Fitting an antibody to a helical face of holo-[acyl-carrier-protein] synthase

How does a binder meet a surface where positive charges sit beside oily and aromatic side chains? Charged groups need water or polar partners, while nonpolar groups favor burial. A largely helical site on holo-[acyl-carrier-protein] synthase from Betaproteobacteria poses this problem to an antibody Fv. Every structure and outcome here is computed, and none is measured.

Target sequence: MIFGIGIDLLDLERIERLHQKYGERFERHVLTREEMSQYHSIVRKTHYLATRFSGKEAISKALGAGLRSPVTLHSISIISNEVGKPVLFFDSKLQDYLDARHVTGVFVSFSHEGSLLSSYALAERDQVR

Starting antibody: VH: QVQLQESGPGLVKPSETLSLTCTVSGFSVSRYDWHWVRQAPGKGLEWLGVIAISGFTVYNTPFTSRLTISVDTSKNQFSLKLSSVTAADTAVYYCAREDDDAFGHWGQGTLVTVSS VL: EIVLTQSPDFQSVTPKEKVTITCRASQSVSNYLHWYQQKPDQSPKLLIKHASTLQSGIPSRFSGSGSGTDFTLTINSLEAEDAATYYCQQDRKDPDTFGQGTKLEIK

Antibody residues are marked HC (heavy chain) or LC (light chain), and unmarked residues are the target's. Numbering runs sequentially along each chain. The incumbent is the best design so far, initially the starting antibody.

1. Is a colleague right that HC D33S/F56Y binds more poorly than the incumbent? Yes, far more poorly, by prediction. In the incumbent, HC Asp33 forms a salt bridge with Arg14, and HC Phe56 in CDR-H2 lies among Leu18, Tyr22, Arg25, Phe26 and His29. The new design cannot be placed reliably. Losing the charge or adding a hydroxyl to a closely surrounded ring could be responsible.

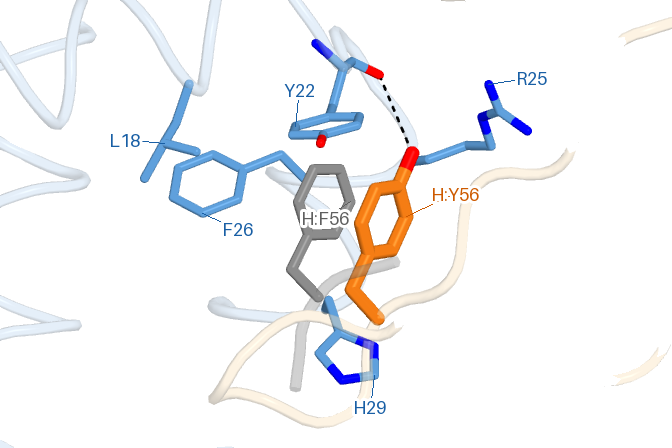
HC F56Y is shown with the old side chain gray, the new one orange, and target residues including Tyr22, Phe26 and His29 blue. Only one of the repeated predictions is pictured each time, with dashes for its possible hydrogen bonds; a bond that most other predictions lack is treated as absent in the text.

2. Imagine the incumbent with only HC A52S/F56M changed: how would its affinity compare? Predicted affinity is much lower. HC Ala52 rests against Leu18, a nonpolar neighbor less suited to serine, and methionine replaces the flat ring of HC Phe56 with a flexible chain. Both could loosen the packing, but there is no dependable structure to confirm it.

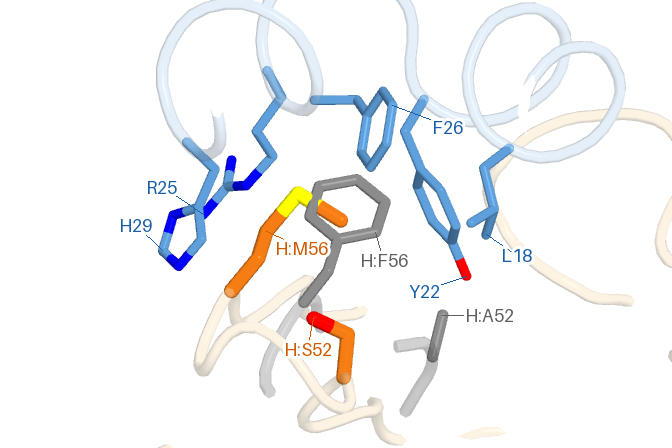
HC A52S/F56M appears with Leu18, Tyr22, Arg25, Phe26 and His29.

3. How would HC S54F/F56V change engagement with the target? It greatly weakens modelled engagement. HC Ser54 touches Phe53 and hydrogen-bonds to Glu57. Phenylalanine may crowd that spot, while valine probably underfills the space left by HC Phe56. The new contacts are too uncertain to describe, and the starting antibody stays.

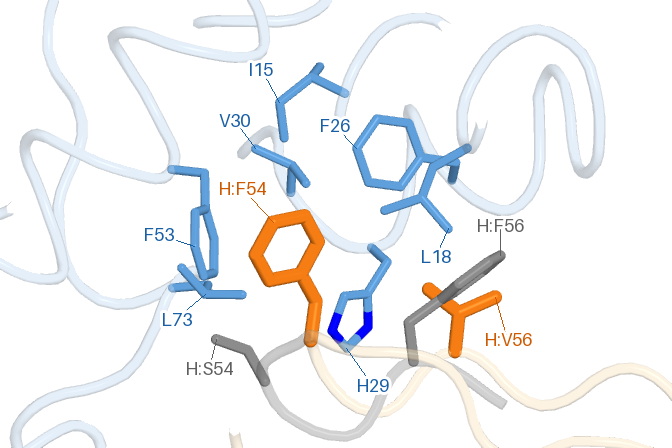
HC S54F/F56V is drawn among Leu18, Phe26, His29 and Phe53.

4. Is HC S54A a gain, a loss or a wash? A predicted gain, and it becomes the incumbent. Alanine gives up the hydrogen bond to Glu57 but stays against Phe53. The backbones of HC Ala54 and HC Phe56 now hydrogen-bond to His29, although HC Phe56 leaves Leu18. Removing the hydroxyl seems to let the loop settle more favorably.

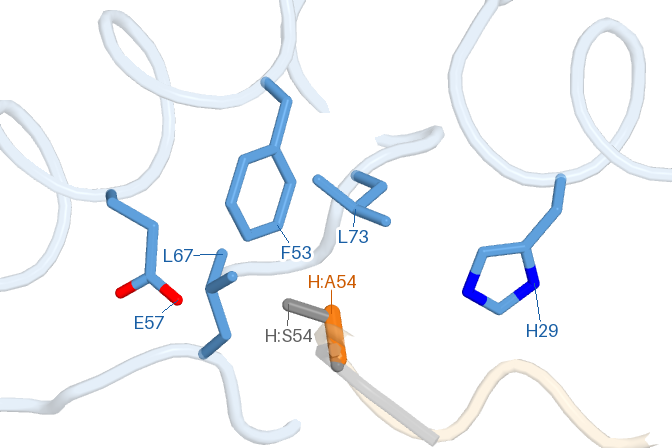
HC S54A is shown near His29, Phe53 and Glu57.

5. Does HC I53W/V58Y/D101Y with LC D91A rate as positive, negative or null for affinity? Strongly negative, in a prediction that finds no trustworthy placement. In the incumbent, HC Ile53 fits among Arg14, Leu18, Phe26 and Phe53, HC Val58 meets Tyr22, HC Asp101 pairs with Arg17, and LC Asp91 grazes Lys21. Three large aromatic side chains may overcrowd the interface while sacrificing a salt bridge.

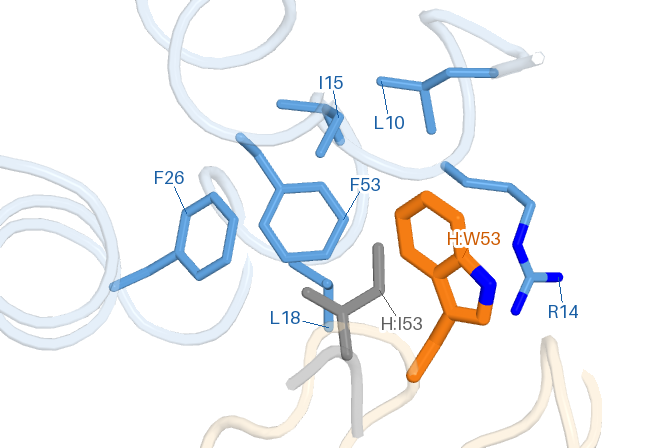
HC I53W appears with Arg14, Leu18, Phe26 and Phe53.

6. Is it true that HC W34N with LC D91N binds more poorly than the incumbent? No, it is predicted to bind more strongly, and both substitutions are kept. Where LC Asp91 only brushes Lys21, LC Asn91 makes a backbone hydrogen bond to Arg17, and LC Tyr32 also closes against that arginine. HC position 34 has no lasting target contact either way, though an indirect contribution remains possible.

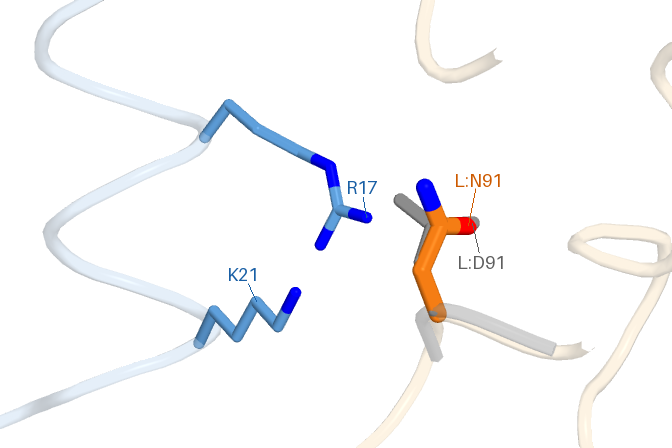
LC D91N is drawn beside Arg17 and Lys21.

7. Suppose the incumbent acquires HC R31S/I53L/G55D and LC R92K: where does affinity go? Higher, as computed, so all four carry forward. HC Leu53 keeps the isoleucine's partners and adds Ile15, suggesting that its branching suits this nonpolar patch. HC Ser31 preserves a backbone hydrogen bond to Arg14, HC Asp55 and LC Lys92 remain peripheral, and HC Phe56 loses its backbone bond to His29. No single substitution can claim the improvement.

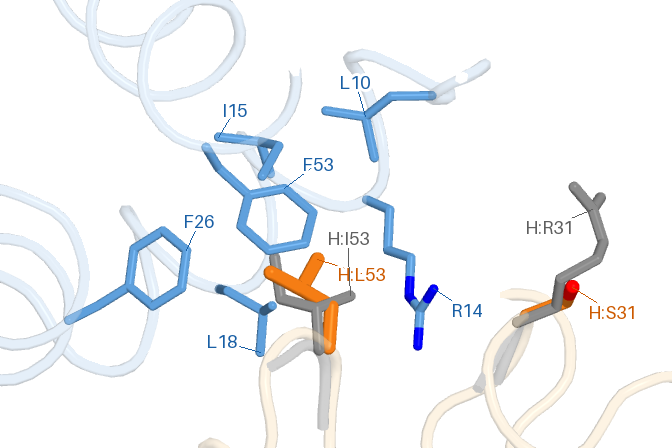
HC R31S/I53L is shown with Arg14, Ile15, Leu18 and Phe26.

8. What would HC D33W/A54T/D55Q/F56N do to engagement? Predicted engagement falls sharply, with no convincing bound arrangement. The design removes the charge that pairs HC Asp33 with Arg14, enlarges HC Ala54 beside Phe53, and alters HC Asp55 at the fringe. It also offers a small polar amide to the aromatic neighbors of HC Phe56, plausibly a poor match.

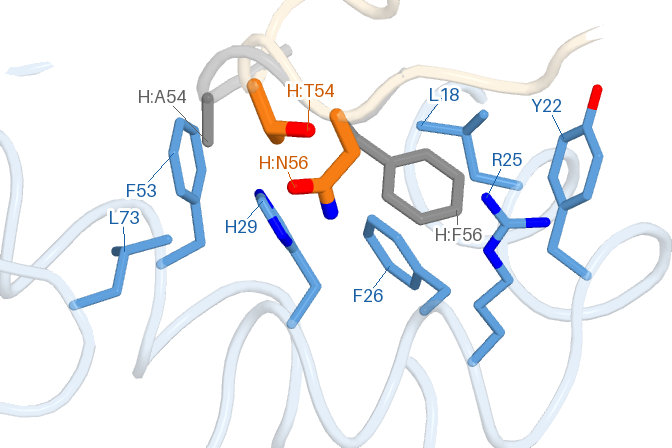
HC A54T/F56N is laid onto the earlier design's pose, near Tyr22, Phe26, His29 and Phe53.

9. Gain, loss or wash for HC F56V with LC D96Y? A large predicted loss. HC Val56 still reaches Phe26 and His29, but no longer Tyr22 or Arg25. LC Tyr96 trades a salt bridge with Lys21 for packing and a hydrogen bond with Tyr22. Although HC Glu98 and HC Asp101 take up Lys21, HC Ala52 leaves Leu18 and HC Leu53 leaves Phe26. The new contacts apparently cannot make up for the lost ones.

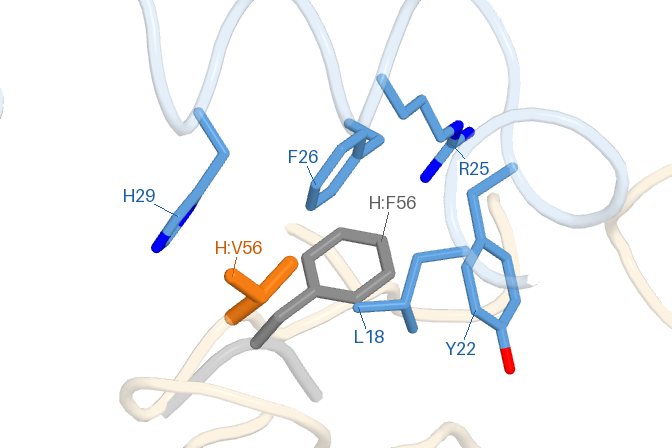
HC F56V appears among Tyr22, Arg25, Phe26 and His29.

10. Is HC D33N positive, negative or null for affinity? Null, most likely: the prediction is about level, and the incumbent stays. The salt bridge to Arg14 gives way to glancing contact with Arg14 and Leu18. That ion pair seems to add little net benefit, perhaps because its attraction only just repays the cost of shedding water.

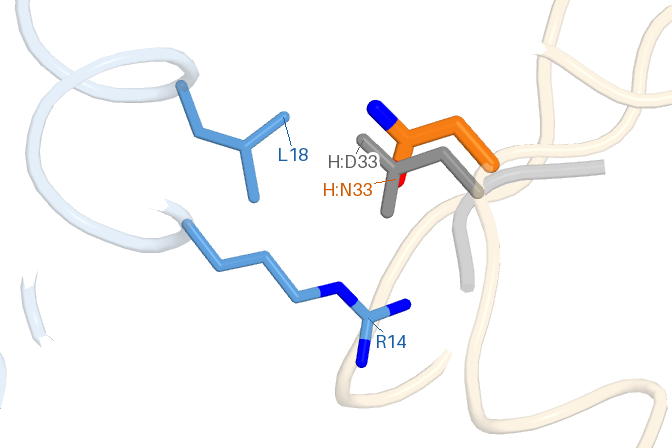
HC D33N is shown beside Arg14 and Leu18.

11. Would a colleague be right that HC A54M with LC N91E binds more poorly? Yes, predicted binding is weaker. HC Met54 keeps the alanine's contacts and extends to Leu67 and Leu73. LC Glu91 replaces a backbone bond to Arg17 with a salt bridge, and HC Glu98 pairs there too. However, HC Leu53 loses Phe26 and LC Tyr32 loses Arg17, so the longer side chains may displace more useful packing.

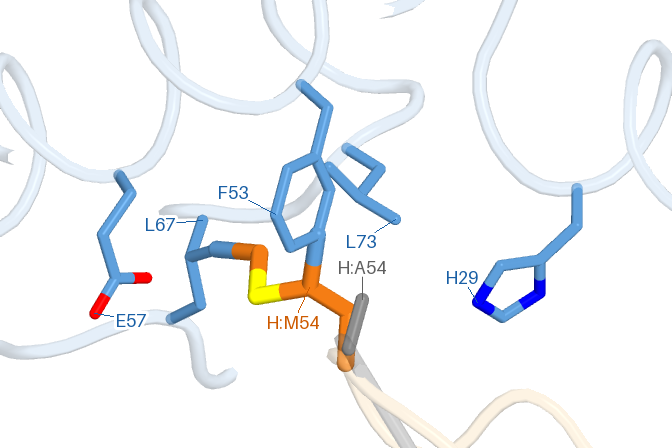
HC A54M is drawn with His29, Phe53, Leu67 and Leu73.

12. Picture the incumbent with HC L53D and LC N91D: how does affinity compare? It is expected to be far lower. HC Asp53 forms a salt bridge with Arg14 but abandons Ile15, Leu18, Phe26 and Phe53, while LC Asp91 loses the bond to Arg17. The antibody shifts, and HC Ser30, HC Tyr32 and HC Asp33 lose their bonds to Arg14. A carboxylate probably cannot sit comfortably in the leucine's nonpolar surroundings.

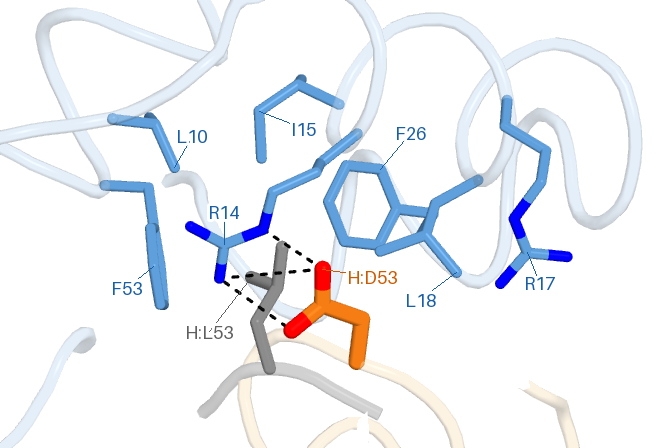
HC L53D appears with Arg14, Ile15, Leu18, Phe26 and Phe53.

13. How would HC D55R with LC N91S alter engagement? It strengthens predicted engagement, and both are kept. Whereas HC Asp55 scarcely reaches His29, the longer HC Arg55 lies against Leu67 and hydrogen-bonds to its backbone. HC Phe56 also regains Leu18. These gains may outweigh the losses: LC Ser91 lacks the bond to Arg17, HC Leu53 leaves Ile15, and HC Ala54 releases His29 and Phe53. The two substitutions' effects cannot be separated.

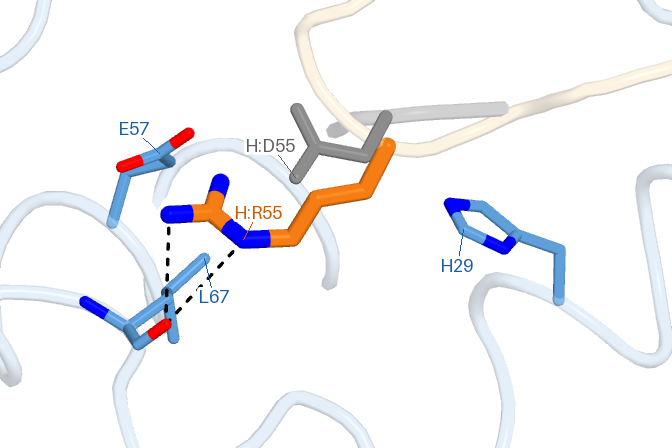
HC D55R is shown near His29, Glu57 and Leu67.

14. Does HC S30F/L53I/F56Y with LC K93E come out as a gain, loss or wash? A heavy computed loss, without a reliable pose. In the incumbent, HC Ser30 bonds to Arg14 through its backbone, LC Lys93 skims Lys21, and HC Leu53 and HC Phe56 share Leu18 and Phe26. Earlier incumbents tolerate HC Ile53, whereas HC F56Y also occurs in design 1, making the added hydroxyl an unproven suspect.

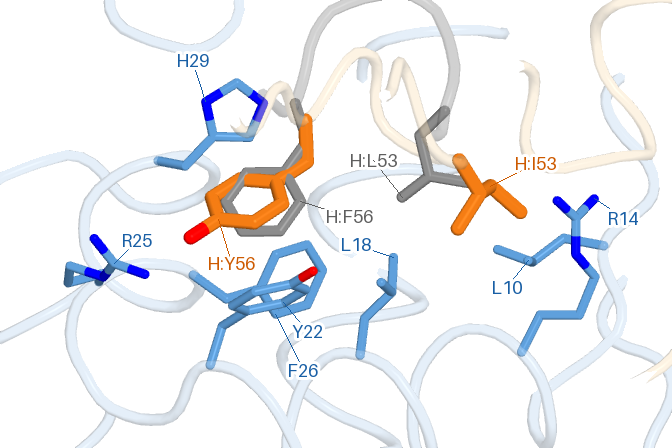
HC L53I/F56Y is drawn among Arg14, Leu18, Tyr22 and Phe26.

15. How does HC S30Y/Y32F/V58Y with LC D94Y rate for affinity: positive, negative or null? Strongly negative, as predicted. HC Tyr30 and HC Phe32 retain the backbone bonds to Arg14, HC Tyr58 still meets Tyr22 and Arg25, and LC Tyr94 still rests on Tyr22. These unchanged contacts do not explain the drop.

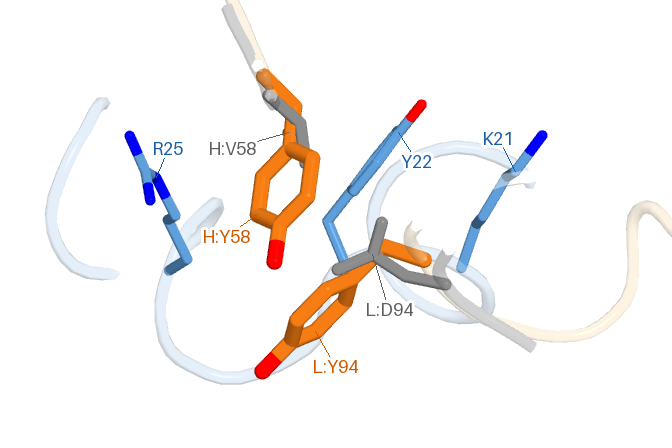
HC V58Y and LC D94Y appear beside Lys21, Tyr22 and Arg25.

Which design is best overall? Design 13, which has a confidently modelled interface and is predicted to bind far better than the start. It carries HC R31S/W34N/I53L/S54A/G55R and LC D91S/R92K.

Final antibody: VH: QVQLQESGPGLVKPSETLSLTCTVSGFSVSSYDNHWVRQAPGKGLEWLGVIALARFTVYNTPFTSRLTISVDTSKNQFSLKLSSVTAADTAVYYCAREDDDAFGHWGQGTLVTVSS VL: EIVLTQSPDFQSVTPKEKVTITCRASQSVSNYLHWYQQKPDQSPKLLIKHASTLQSGIPSRFSGSGSGTDFTLTINSLEAEDAATYYCQQSKKDPDTFGQGTKLEIK

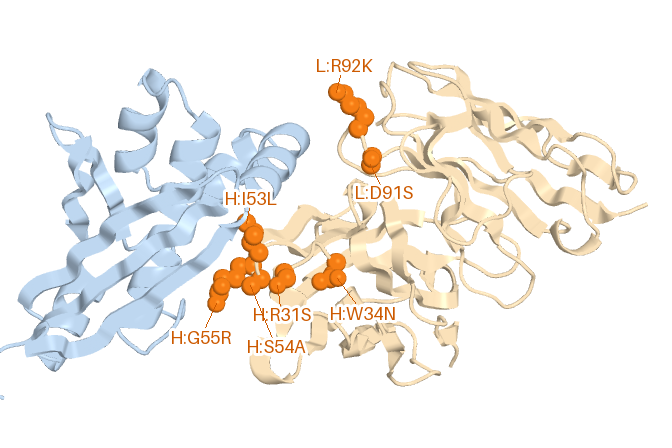
The whole final complex shows the target in pale blue and the antibody in pale orange, with side chains that differ from the start as orange spheres.

What does this target want from a binder? The predictions favor a nonpolar center on CDR-H2, with HC Leu53 against Leu18, Phe26 and Phe53, and HC Phe56 reaching from Leu18 to His29. HC Ala52 and HC Val58 flank them. Alanine is favored over serine at HC position 54, and the best design reaches Leu67 with the long hydrogen-bond donor HC Arg55.

Around this center, the predictions favor polar partners for the basic residues. The backbone of HC positions 30 to 32 holds Arg14, HC position 33 accepts aspartate or asparagine, and LC Asp96 pairs with Lys21. Neutral asparagine or serine at LC position 91 accompanies improvements.

The predictions argue against charge or great bulk at HC position 53, larger side chains at HC positions 54 and 58, and replacing HC Phe56, even with tyrosine. Each of these cautions is inferred from designs with several substitutions at once.